# Reading an antibody interface on a tetratricopeptide repeat protein

The surface this antibody Fv covers is a stretch of helices and adjoining loops on a tetratricopeptide repeat domain protein from Cytophagales. It mixes hydrophobic patches with polar and charged side chains.

Target sequence: MTTLTNPSYIKNNIMKNNKAKLSRSHQAIILMQQAKQLFESNNYNEAIQYYTRVIDLGTTLNNLAYTLYMRGCTYEAVGNIEEACIDWNEAQKLNIVHSLGVDFVEEALSKYQVN

Starting binder: VH: QVQLQESGPGLVKPSETLSLTCTVSGGSIKSPLNVYGWIRQPPGKGLEWIGSIGSGGRAYYNPSLKSRVTISVDTSKNQFSLKMNSMTAADTAVYYCARLERGISATSFDIPGPFIVYWGQGTLVTVSS VL: QSALTQPPSVSGAPGQRVAISCTGSSAIIGGGNSLHWYQQLPRTAPKLLIYGSNGRPSGVPDRFSGSQSGTSASLVITGLQPEDEADYFCQSPGSGLTSKVFGTGTKVTVL

Modelled complex:
Amino acid sequence: MTTLTNPSYIKNNIMKNNKAKLSRSHQAIILMQQAKQLFESNNYNEAIQYYTRVIDLGTTLNNLAYTLYMRGCTYEAVGNIEEACIDWNEAQKLNIVHSLGVDFVEEALSKYQVN
Amino acid sequence: QVQLQESGPGLVKPSETLSLTCTVSGGSIKSPLNVYGWIRQPPGKGLEWIGSIGSGGRAYYNPSLKSRVTISVDTSKNQFSLKMNSMTAADTAVYYCARLERGISATSFDIPGPFIVYWGQGTLVTVSS
Amino acid sequence: QSALTQPPSVSGAPGQRVAISCTGSSAIIGGGNSLHWYQQLPRTAPKLLIYGSNGRPSGVPDRFSGSQSGTSASLVITGLQPEDEADYFCQSPGSGLTSKVFGTGTKVTVL
């Protein structure tokens, strides 16, 4: 007999939430691949749209940090320096060590810091 | 398509400075997606990362080598370089230049860390009197 | 610790399956640090074989596969061929901005 406190019901809800998170992370990776291809072909306005969809979707902190960095670079490429710096500052707040062996966010911000 | 080629002396005397240059062809060194680096392999031994540099010119070094290594980039020549001071026999190795990339894998939920797609052919540097 | 440990050698006959392990501390392997694999043929530069735990670059045959669980990663070669005789290295991108860690290397011998 199922009751309101049935452990199976609670467990199924936890698993459903975990599935939704995994699906969003997989979807984010697909959007990031598409955005990267658009960026590399100089389709910057379209790349911005795809990076924005990743940010709005919600994903892992590593994916978010990479996406904010790249959308910032894409804003910079189209001359939108203020928007670029907003994204790079948000990436910096995540405090994710960039595993490329180079702190790309720090480098990017340093180009536009007020003297 | 992208190719990396090391150039520099194959013989260095003890205590002198090694200077190597890597020329990148088939692609621009300026891309914000790429990192350039130096890796060495002593004969019969494994690979050791020396350091990396981004297109913005900031370099990051292996802590064990940091005190005597300088990596620089020259975007006008599409080149990056290694200087290593105070060479000893223990520094005899094949030196590789490399381009590190961050690929996005459809089989992962999280962006993987950087990997090396493009390697130079390697240049043997011997430290001998 | 900064080392990734691999067996020094493995061997198999043509057509067989071989597996190469790569193990290290959770600081080197855990935390979303997907391992990469390189093949080094004699007297040549290493070549990327597997990235992001199980991604295959264009041109790498599907008989090469990778997996990762916990503090261990594995490269599997099925249908072993004579040209697979080489040294194989795993690599972690490391933690922080200043570390890249390569495995100790495994020589694959085709009998």

All structures and binding outcomes here are computed, and none has been measured. Binder residues are marked HC (heavy chain) or LC (light chain) and numbered sequentially along each chain; unmarked residues belong to the target. Each candidate is built on the baseline, the best design so far, and compared with it.

## 1. HC I104L

Q: Is HC I104L predicted to be affinity-enhancing, affinity-reducing or neutral?

A: Neutral, so the baseline stays. In CDR-H3, HC Ile104 rests against target Ile29, Met32, Gln33, Lys36 and Tyr66. Leucine touches only Met32 and Gln33 but keeps the backbone hydrogen bond to Gln33. Its similar size and hydrophobicity may be enough.

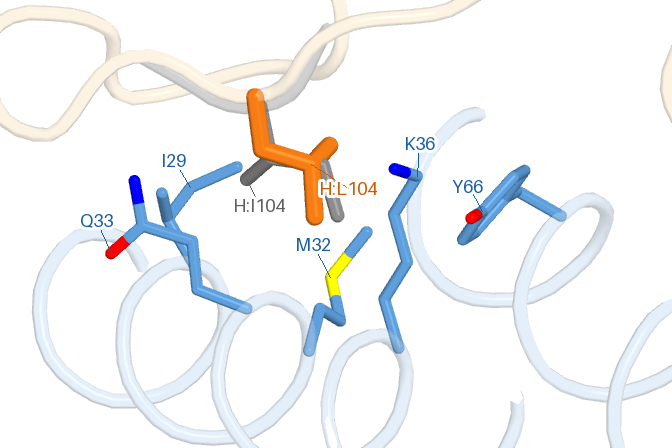
HC I104L beside target Ile29, Met32, Gln33, Lys36 and Tyr66, with the old side chain gray, the new one orange and the target's residues blue. Only one of the repeated predictions is pictured each time, with dashes for its possible hydrogen bonds; the text goes by what most predictions agree on, which may be fewer bonds.

## 2. LC L97F

Q: Could LC L97F give the binder a tighter hold on the target?

A: No, the predicted hold stays similar. This CDR-L3 position trades contacts with target His98 and Asp103 for Val97 and Gly101, apparently an even exchange along the same loop.

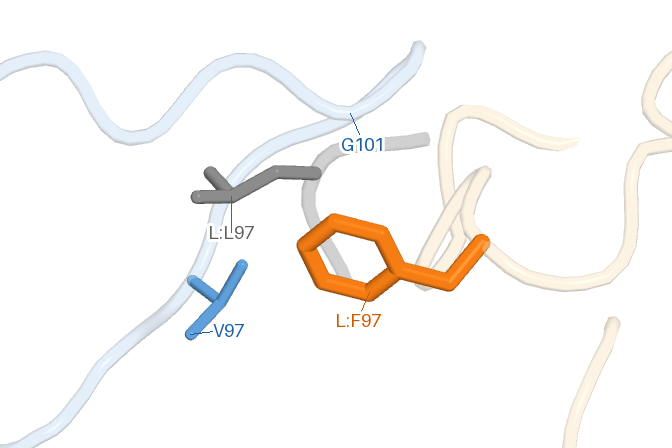
LC L97F near target Val97 and Gly101, with the old binder laid onto the new pose.

## 3. HC L100V

Q: Where does HC L100V land relative to the baseline?

A: On par in the predictions. In CDR-H3, HC Leu100 only grazes the target's own Leu100, while valine settles against it. Elsewhere, HC Leu33 loses target Glu40, perhaps offsetting that gain.

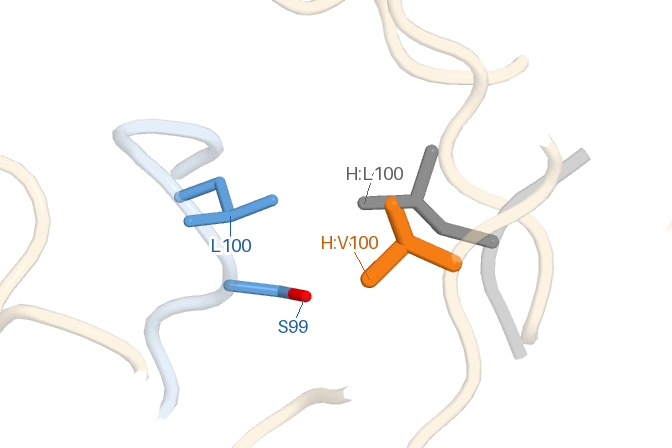
HC L100V beside target Ser99 and Leu100.

## 4. HC D110L

Q: Should HC D110L be classed as enhancing, reducing or neutral for predicted affinity?

A: Affinity-reducing. HC Asp110, in CDR-H3, lies against target Thr60 and Asn62 and hydrogen-bonds to both. Leucine's side chain cannot make those bonds, a likely cause, though the candidate yields no reliable pose to inspect.

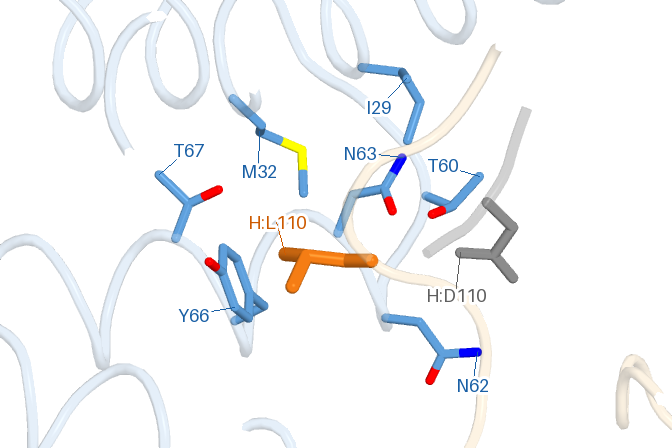
HC D110L laid onto the earlier design's pose, near target Thr60, Asn62 and Asn63.

## 5. HC L33F/LC L97F

Q: Could HC L33F/LC L97F tighten the hold?

A: No, the modelled hold is much the same. In CDR-H1, HC Phe33 keeps the leucine's contacts with target Phe39 and Met70 and swaps Glu40 for Tyr69, so this patch seems to accept either hydrophobic shape. LC Phe97 gives up His98 and Asp103 and finds no steady partner. HC Arg102 gains a backbone hydrogen bond to Lys36.

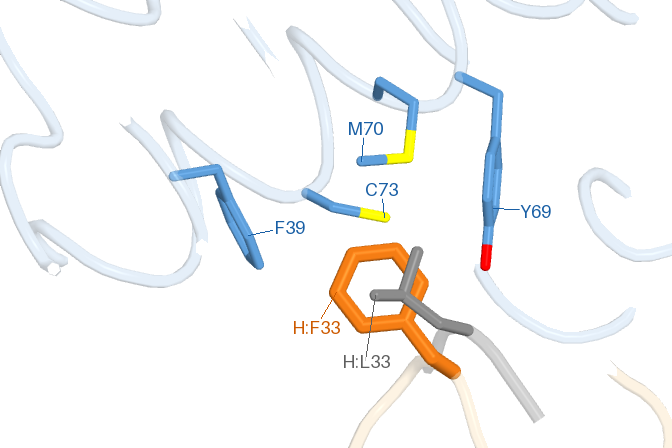
HC L33F among target Phe39, Tyr69, Met70 and Cys73, with the old binder laid onto the new pose.

## 6. HC L100R/I104T

Q: Where does HC L100R/I104T fall against the baseline?

A: Far below it in predicted binding, with no dependable pose. Arginine brings a charge near target Leu100, while threonine offers less hydrophobic surface to Ile29, Met32 and Tyr66. Either mutation, or both, could be responsible.

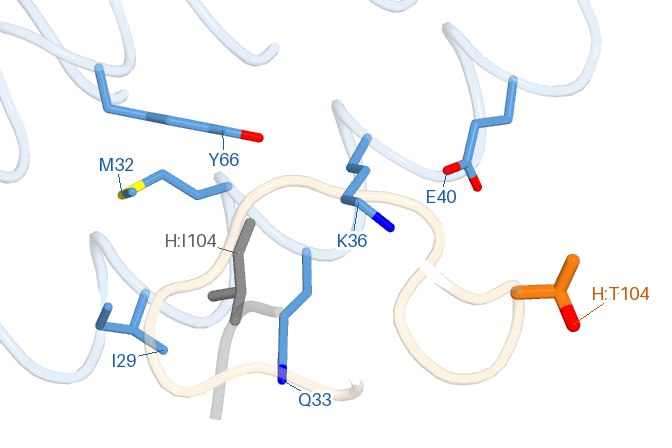
HC I104T laid onto the earlier design's pose, near target Ile29, Met32, Gln33 and Tyr66.

## 7. HC P32L/S52V

Q: Do the predictions class HC P32L/S52V as affinity-enhancing, affinity-reducing or neutral?

A: Strongly affinity-reducing. HC Pro32 sits against target Phe39 and may help shape CDR-H1, while HC Ser52, in CDR-H2, only brushes Val102. Lost rigidity or added crowding could explain the drop, but the pose is uncertain and the mutations are not tested separately.

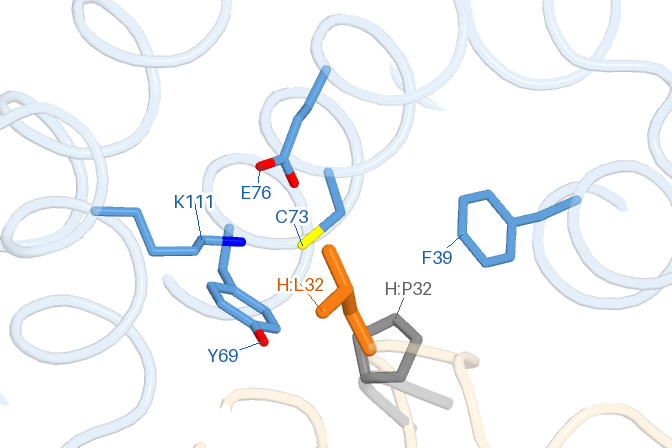
HC P32L near target Phe39, Tyr69 and Cys73.

## 8. HC Y60E

Q: Could HC Y60E give a firmer grip?

A: No, a looser one is predicted. HC Tyr60, in CDR-H2, covers target Gly101, Val102 and Asp103. Glutamate removes the broad ring and brings negative charge toward Asp103 and Glu106. Both could hurt, although no trustworthy pose emerges.

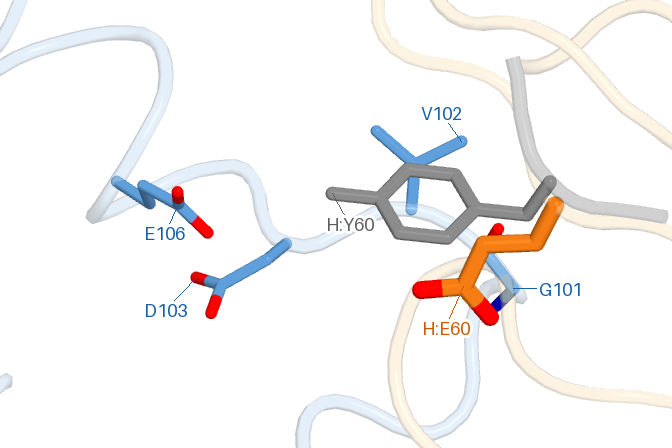
HC Y60E laid onto the earlier design's pose, beside target Gly101, Val102, Asp103 and Glu106.

## 9. HC N34Y

Q: Where does HC N34Y stand relative to the baseline?

A: Above it in predicted binding, and it becomes the new baseline. HC Asn34, in CDR-H1, has no steady target contact, and tyrosine just grazes Phe104. HC Pro114 also moves its contact from Ser99 to His98. These small changes do not clearly explain the gain.

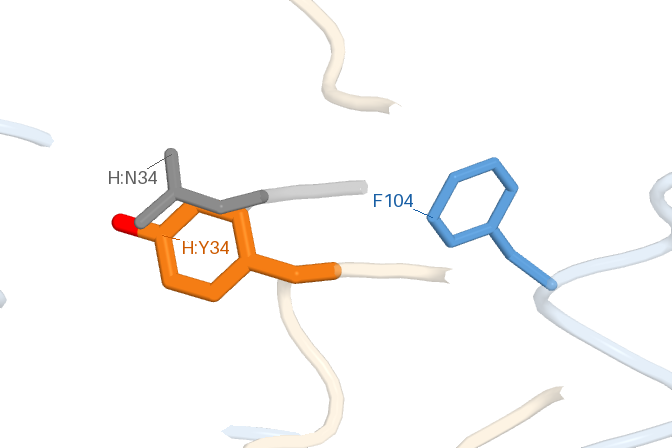
HC N34Y near target Phe104.

## 10. HC S108T

Q: Is HC S108T expected to enhance affinity, reduce it or be neutral?

A: Neutral, so it is not kept. Serine and threonine alike make only glancing contact with target Ile29, and the extra methyl group in CDR-H3 seems to have little to press against.

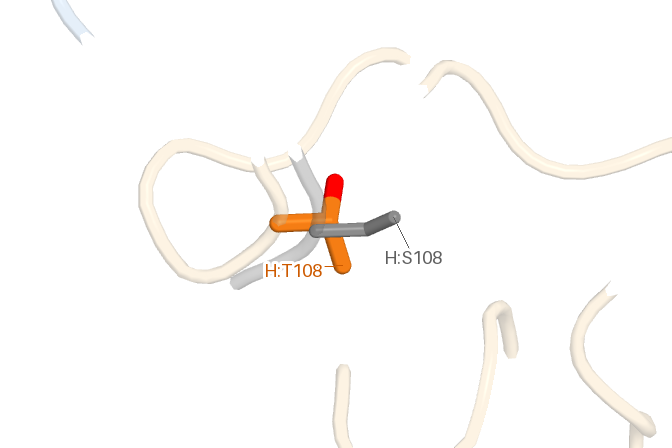
HC S108T, with no target residue close enough to be drawn.

## 11. HC I111F

Q: Could HC I111F strengthen the hold?

A: No, the computed hold loosens. In CDR-H3, phenylalanine retains the isoleucine's contacts with target Asn62 and Tyr66 and its backbone hydrogen bond to Asn63, but loses Met32. A flat ring may fit here less well than a branched chain. The loss comes despite HC Leu33 reaching Lys36 and HC Tyr34 hydrogen-bonding to Glu40.

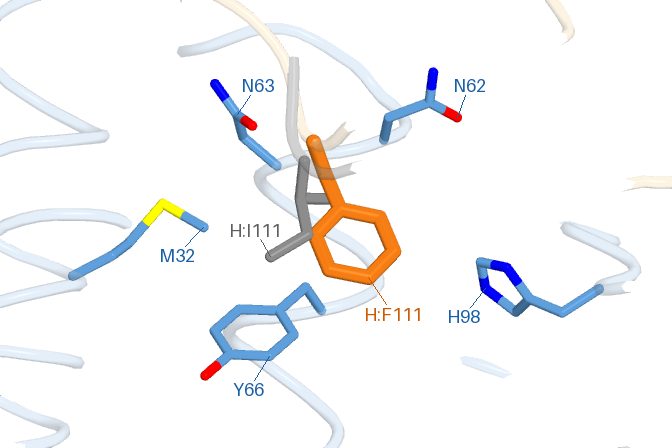
HC I111F among target Met32, Asn62, Asn63 and Tyr66.

## 12. HC R102K

Q: Where does HC R102K land against the baseline?

A: Below it, by prediction. Both side chains lie against target Tyr66 and Phe104, but only arginine hydrogen-bonds to His98. Since the charge is preserved, this CDR-H3 position probably benefits from the reach and shape of arginine's guanidinium group.

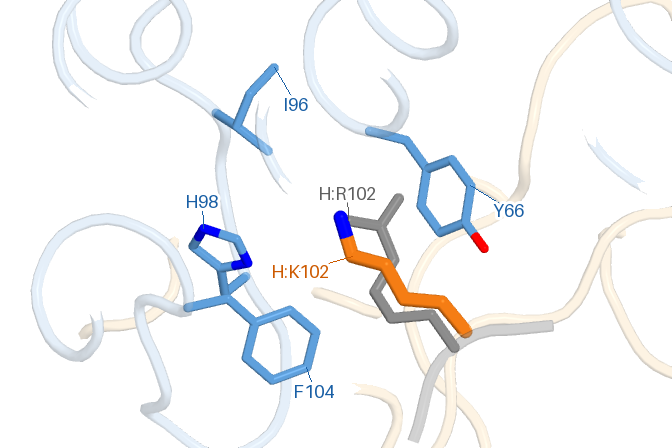
HC R102K near target Tyr66, His98 and Phe104.

## 13. HC A106E/P112L

Q: Is HC A106E/P112L modelled as affinity-enhancing, affinity-reducing or neutral?

A: Affinity-enhancing, and both mutations join the baseline. HC Ala106 only skims target Gln33, HC Pro112 has no steady contact, and neither replacement has one either. Instead the pose shifts: HC Leu33 reaches Lys36, HC Tyr34 hydrogen-bonds to Glu40, and HC Arg58 packs against Glu107 in place of target Glu106. HC Val35 loses Val102 and HC Trp49 loses Leu100. A reshaped CDR-H3 may be the cause, but neither mutation can be credited alone.

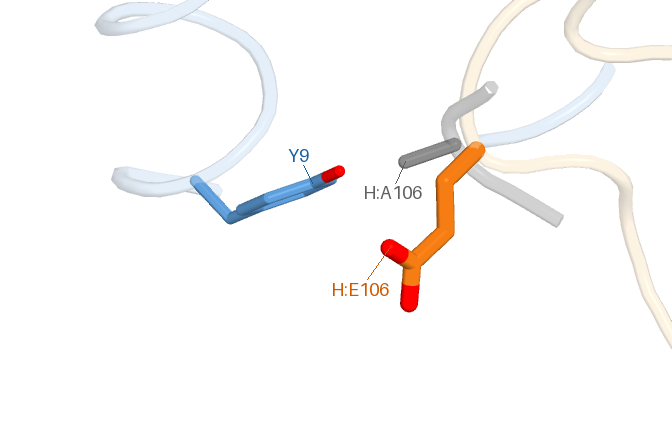
HC A106E with target Tyr9, the old binder laid onto the new pose.

## 14. HC P114L

Q: Could HC P114L give the binder a tighter hold?

A: Yes, a tighter hold is predicted, and the mutation is carried forward. Where proline in CDR-H3 only grazes target Leu100, leucine nestles against Ser99, Leu100, Val102 and Phe104 and forms a backbone hydrogen bond to Ser99. It plausibly fills a hydrophobic space, and unlike proline it has a backbone NH to donate.

CDR-L3 engages too. LC Pro93 makes a backbone hydrogen bond to Ser99, LC Gly94 bonds backbone to backbone with Leu100, and LC Val101 leans on Leu100.

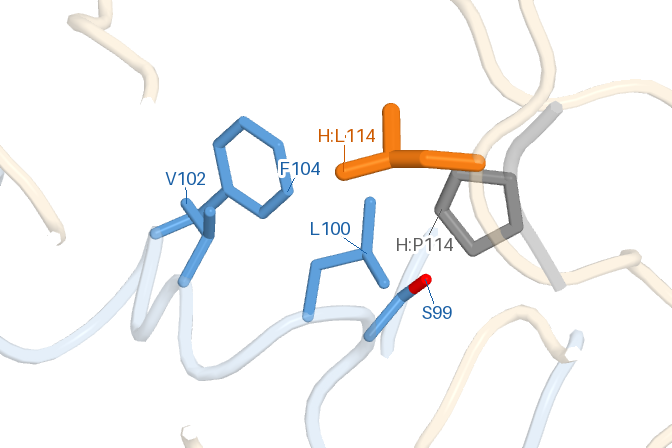
HC P114L among target Ser99, Leu100, Val102 and Phe104.

## 15. HC D110Y

Q: Where does HC D110Y sit relative to the baseline?

A: Below it in predicted binding. HC Asp110 now touches and hydrogen-bonds to target Thr60, whereas tyrosine merely brushes Ile29, Thr60 and Asn63. Together with HC D110L, this suggests the site suits a compact hydrogen-bond acceptor better than a bulkier side chain.

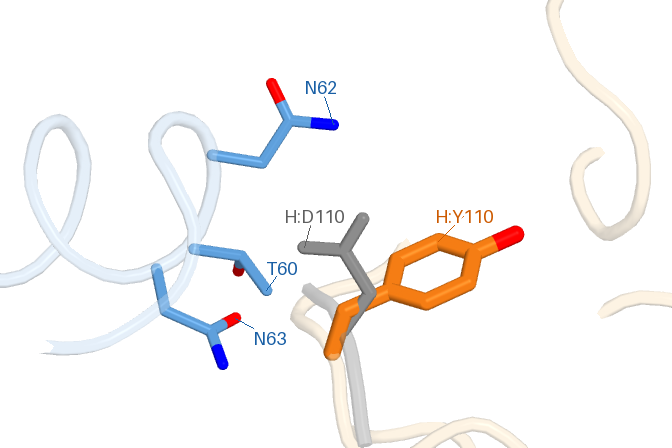
HC D110Y near target Thr60, Asn62 and Asn63.

## 16. HC Y60N/LC K100L

Q: Is HC Y60N/LC K100L predicted to be affinity-enhancing, affinity-reducing or neutral?

A: Affinity-reducing. HC Tyr60 covers target Gly101 and Val102 and hydrogen-bonds to Glu107, while asparagine only skims Asp103. LC position 100, in CDR-L3, has no steady contact before or after. The pose shifts, and HC Leu114 loses Ser99 and Leu100. Losing the ring is a plausible cause, as with HC Y60E, but the LC mutation may contribute.

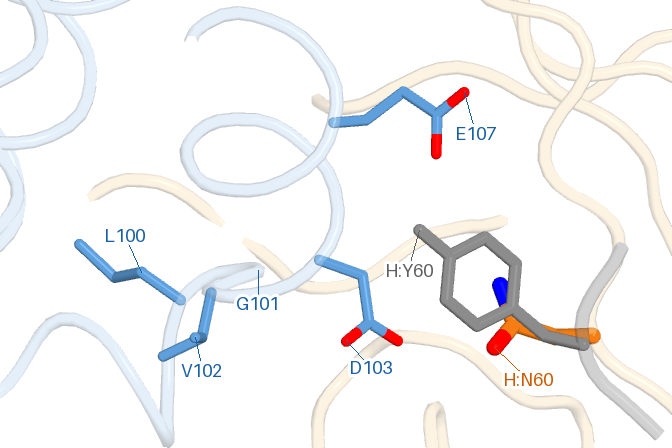
HC Y60N near target Gly101, Val102, Asp103 and Glu107.

## 17. HC I104Q

Q: Could HC I104Q improve the hold on the target?

A: No, the predicted hold is far looser. Glutamine leaves target Ile29 and Met32 for Thr5 and Gln33, hydrogen-bonding to the latter. The pose shifts, and despite new contacts elsewhere, HC Glu101 loses its salt bridge to Lys36, HC Tyr60 loses Gly101 and HC Phe109 loses Ser25. With leucine tolerated earlier, the position appears to need a hydrophobic side chain.

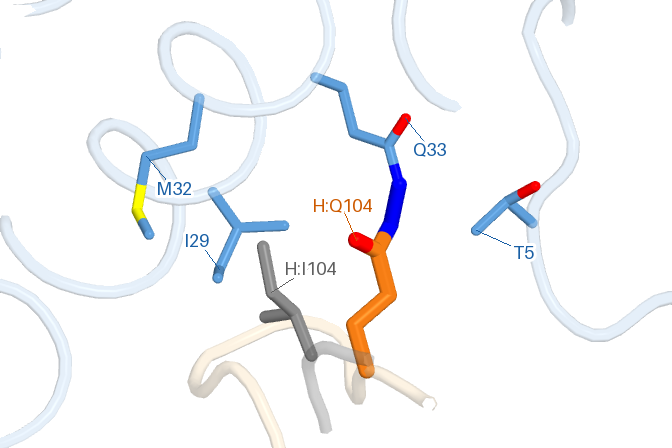
HC I104Q near target Thr5, Ile29, Met32 and Gln33.

## The resulting design

The best design carries HC N34Y/A106E/P112L/P114L. Its predicted binding is far better than the starting binder's, and its interface is modelled with confidence.

Final sequence: VH: QVQLQESGPGLVKPSETLSLTCTVSGGSIKSPLYVYGWIRQPPGKGLEWIGSIGSGGRAYYNPSLKSRVTISVDTSKNQFSLKMNSMTAADTAVYYCARLERGISETSFDILGLFIVYWGQGTLVTVSS VL: QSALTQPPSVSGAPGQRVAISCTGSSAIIGGGNSLHWYQQLPRTAPKLLIYGSNGRPSGVPDRFSGSQSGTSASLVITGLQPEDEADYFCQSPGSGLTSKVFGTGTKVTVL

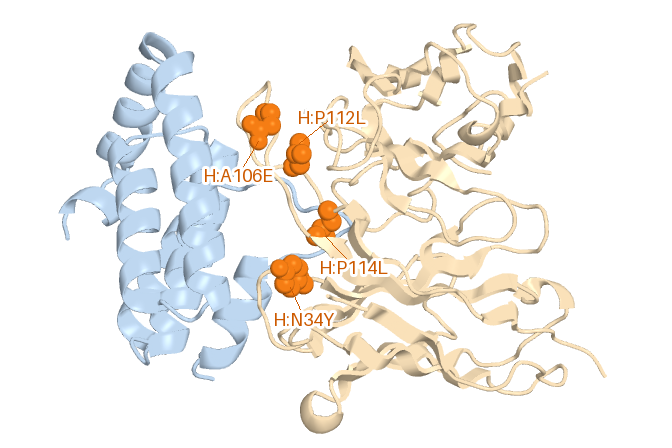
The whole final complex, with the target pale blue, the binder pale orange and the side chains that differ from the start as orange spheres.

## What this target wants from a binder

The predictions favor aliphatic side chains at the hydrophobic patches: leucine at HC 114 against target Leu100, Val102 and Phe104, isoleucine at HC 104 against Ile29 and Met32, and isoleucine at HC 111 against Asn62 and Tyr66. HC Pro32 and HC Leu33 cover Phe39, and HC Phe109 covers Ser25, His26 and Ile29.

Around these, they favor aspartate at HC 110 for Thr60, arginine at HC 102 beside Tyr66, and tyrosines at HC 34 and HC 60, which hydrogen-bond to Glu40 and Glu107 respectively. Modelled salt bridges join HC Arg58 to target Glu106 and HC Glu101 to Lys36, while the CDR-L3 backbone holds Ser99 and Leu100. HC Glu106 and HC Leu112 are favored as a pair, without steady contacts of their own.

The predictions argue against a polar residue at HC 104, a bulky one at HC 110, phenylalanine at HC 111, lysine at HC 102 and removing the ring at HC 60. The pairs HC P32L/S52V and HC L100R/I104T are also disfavored.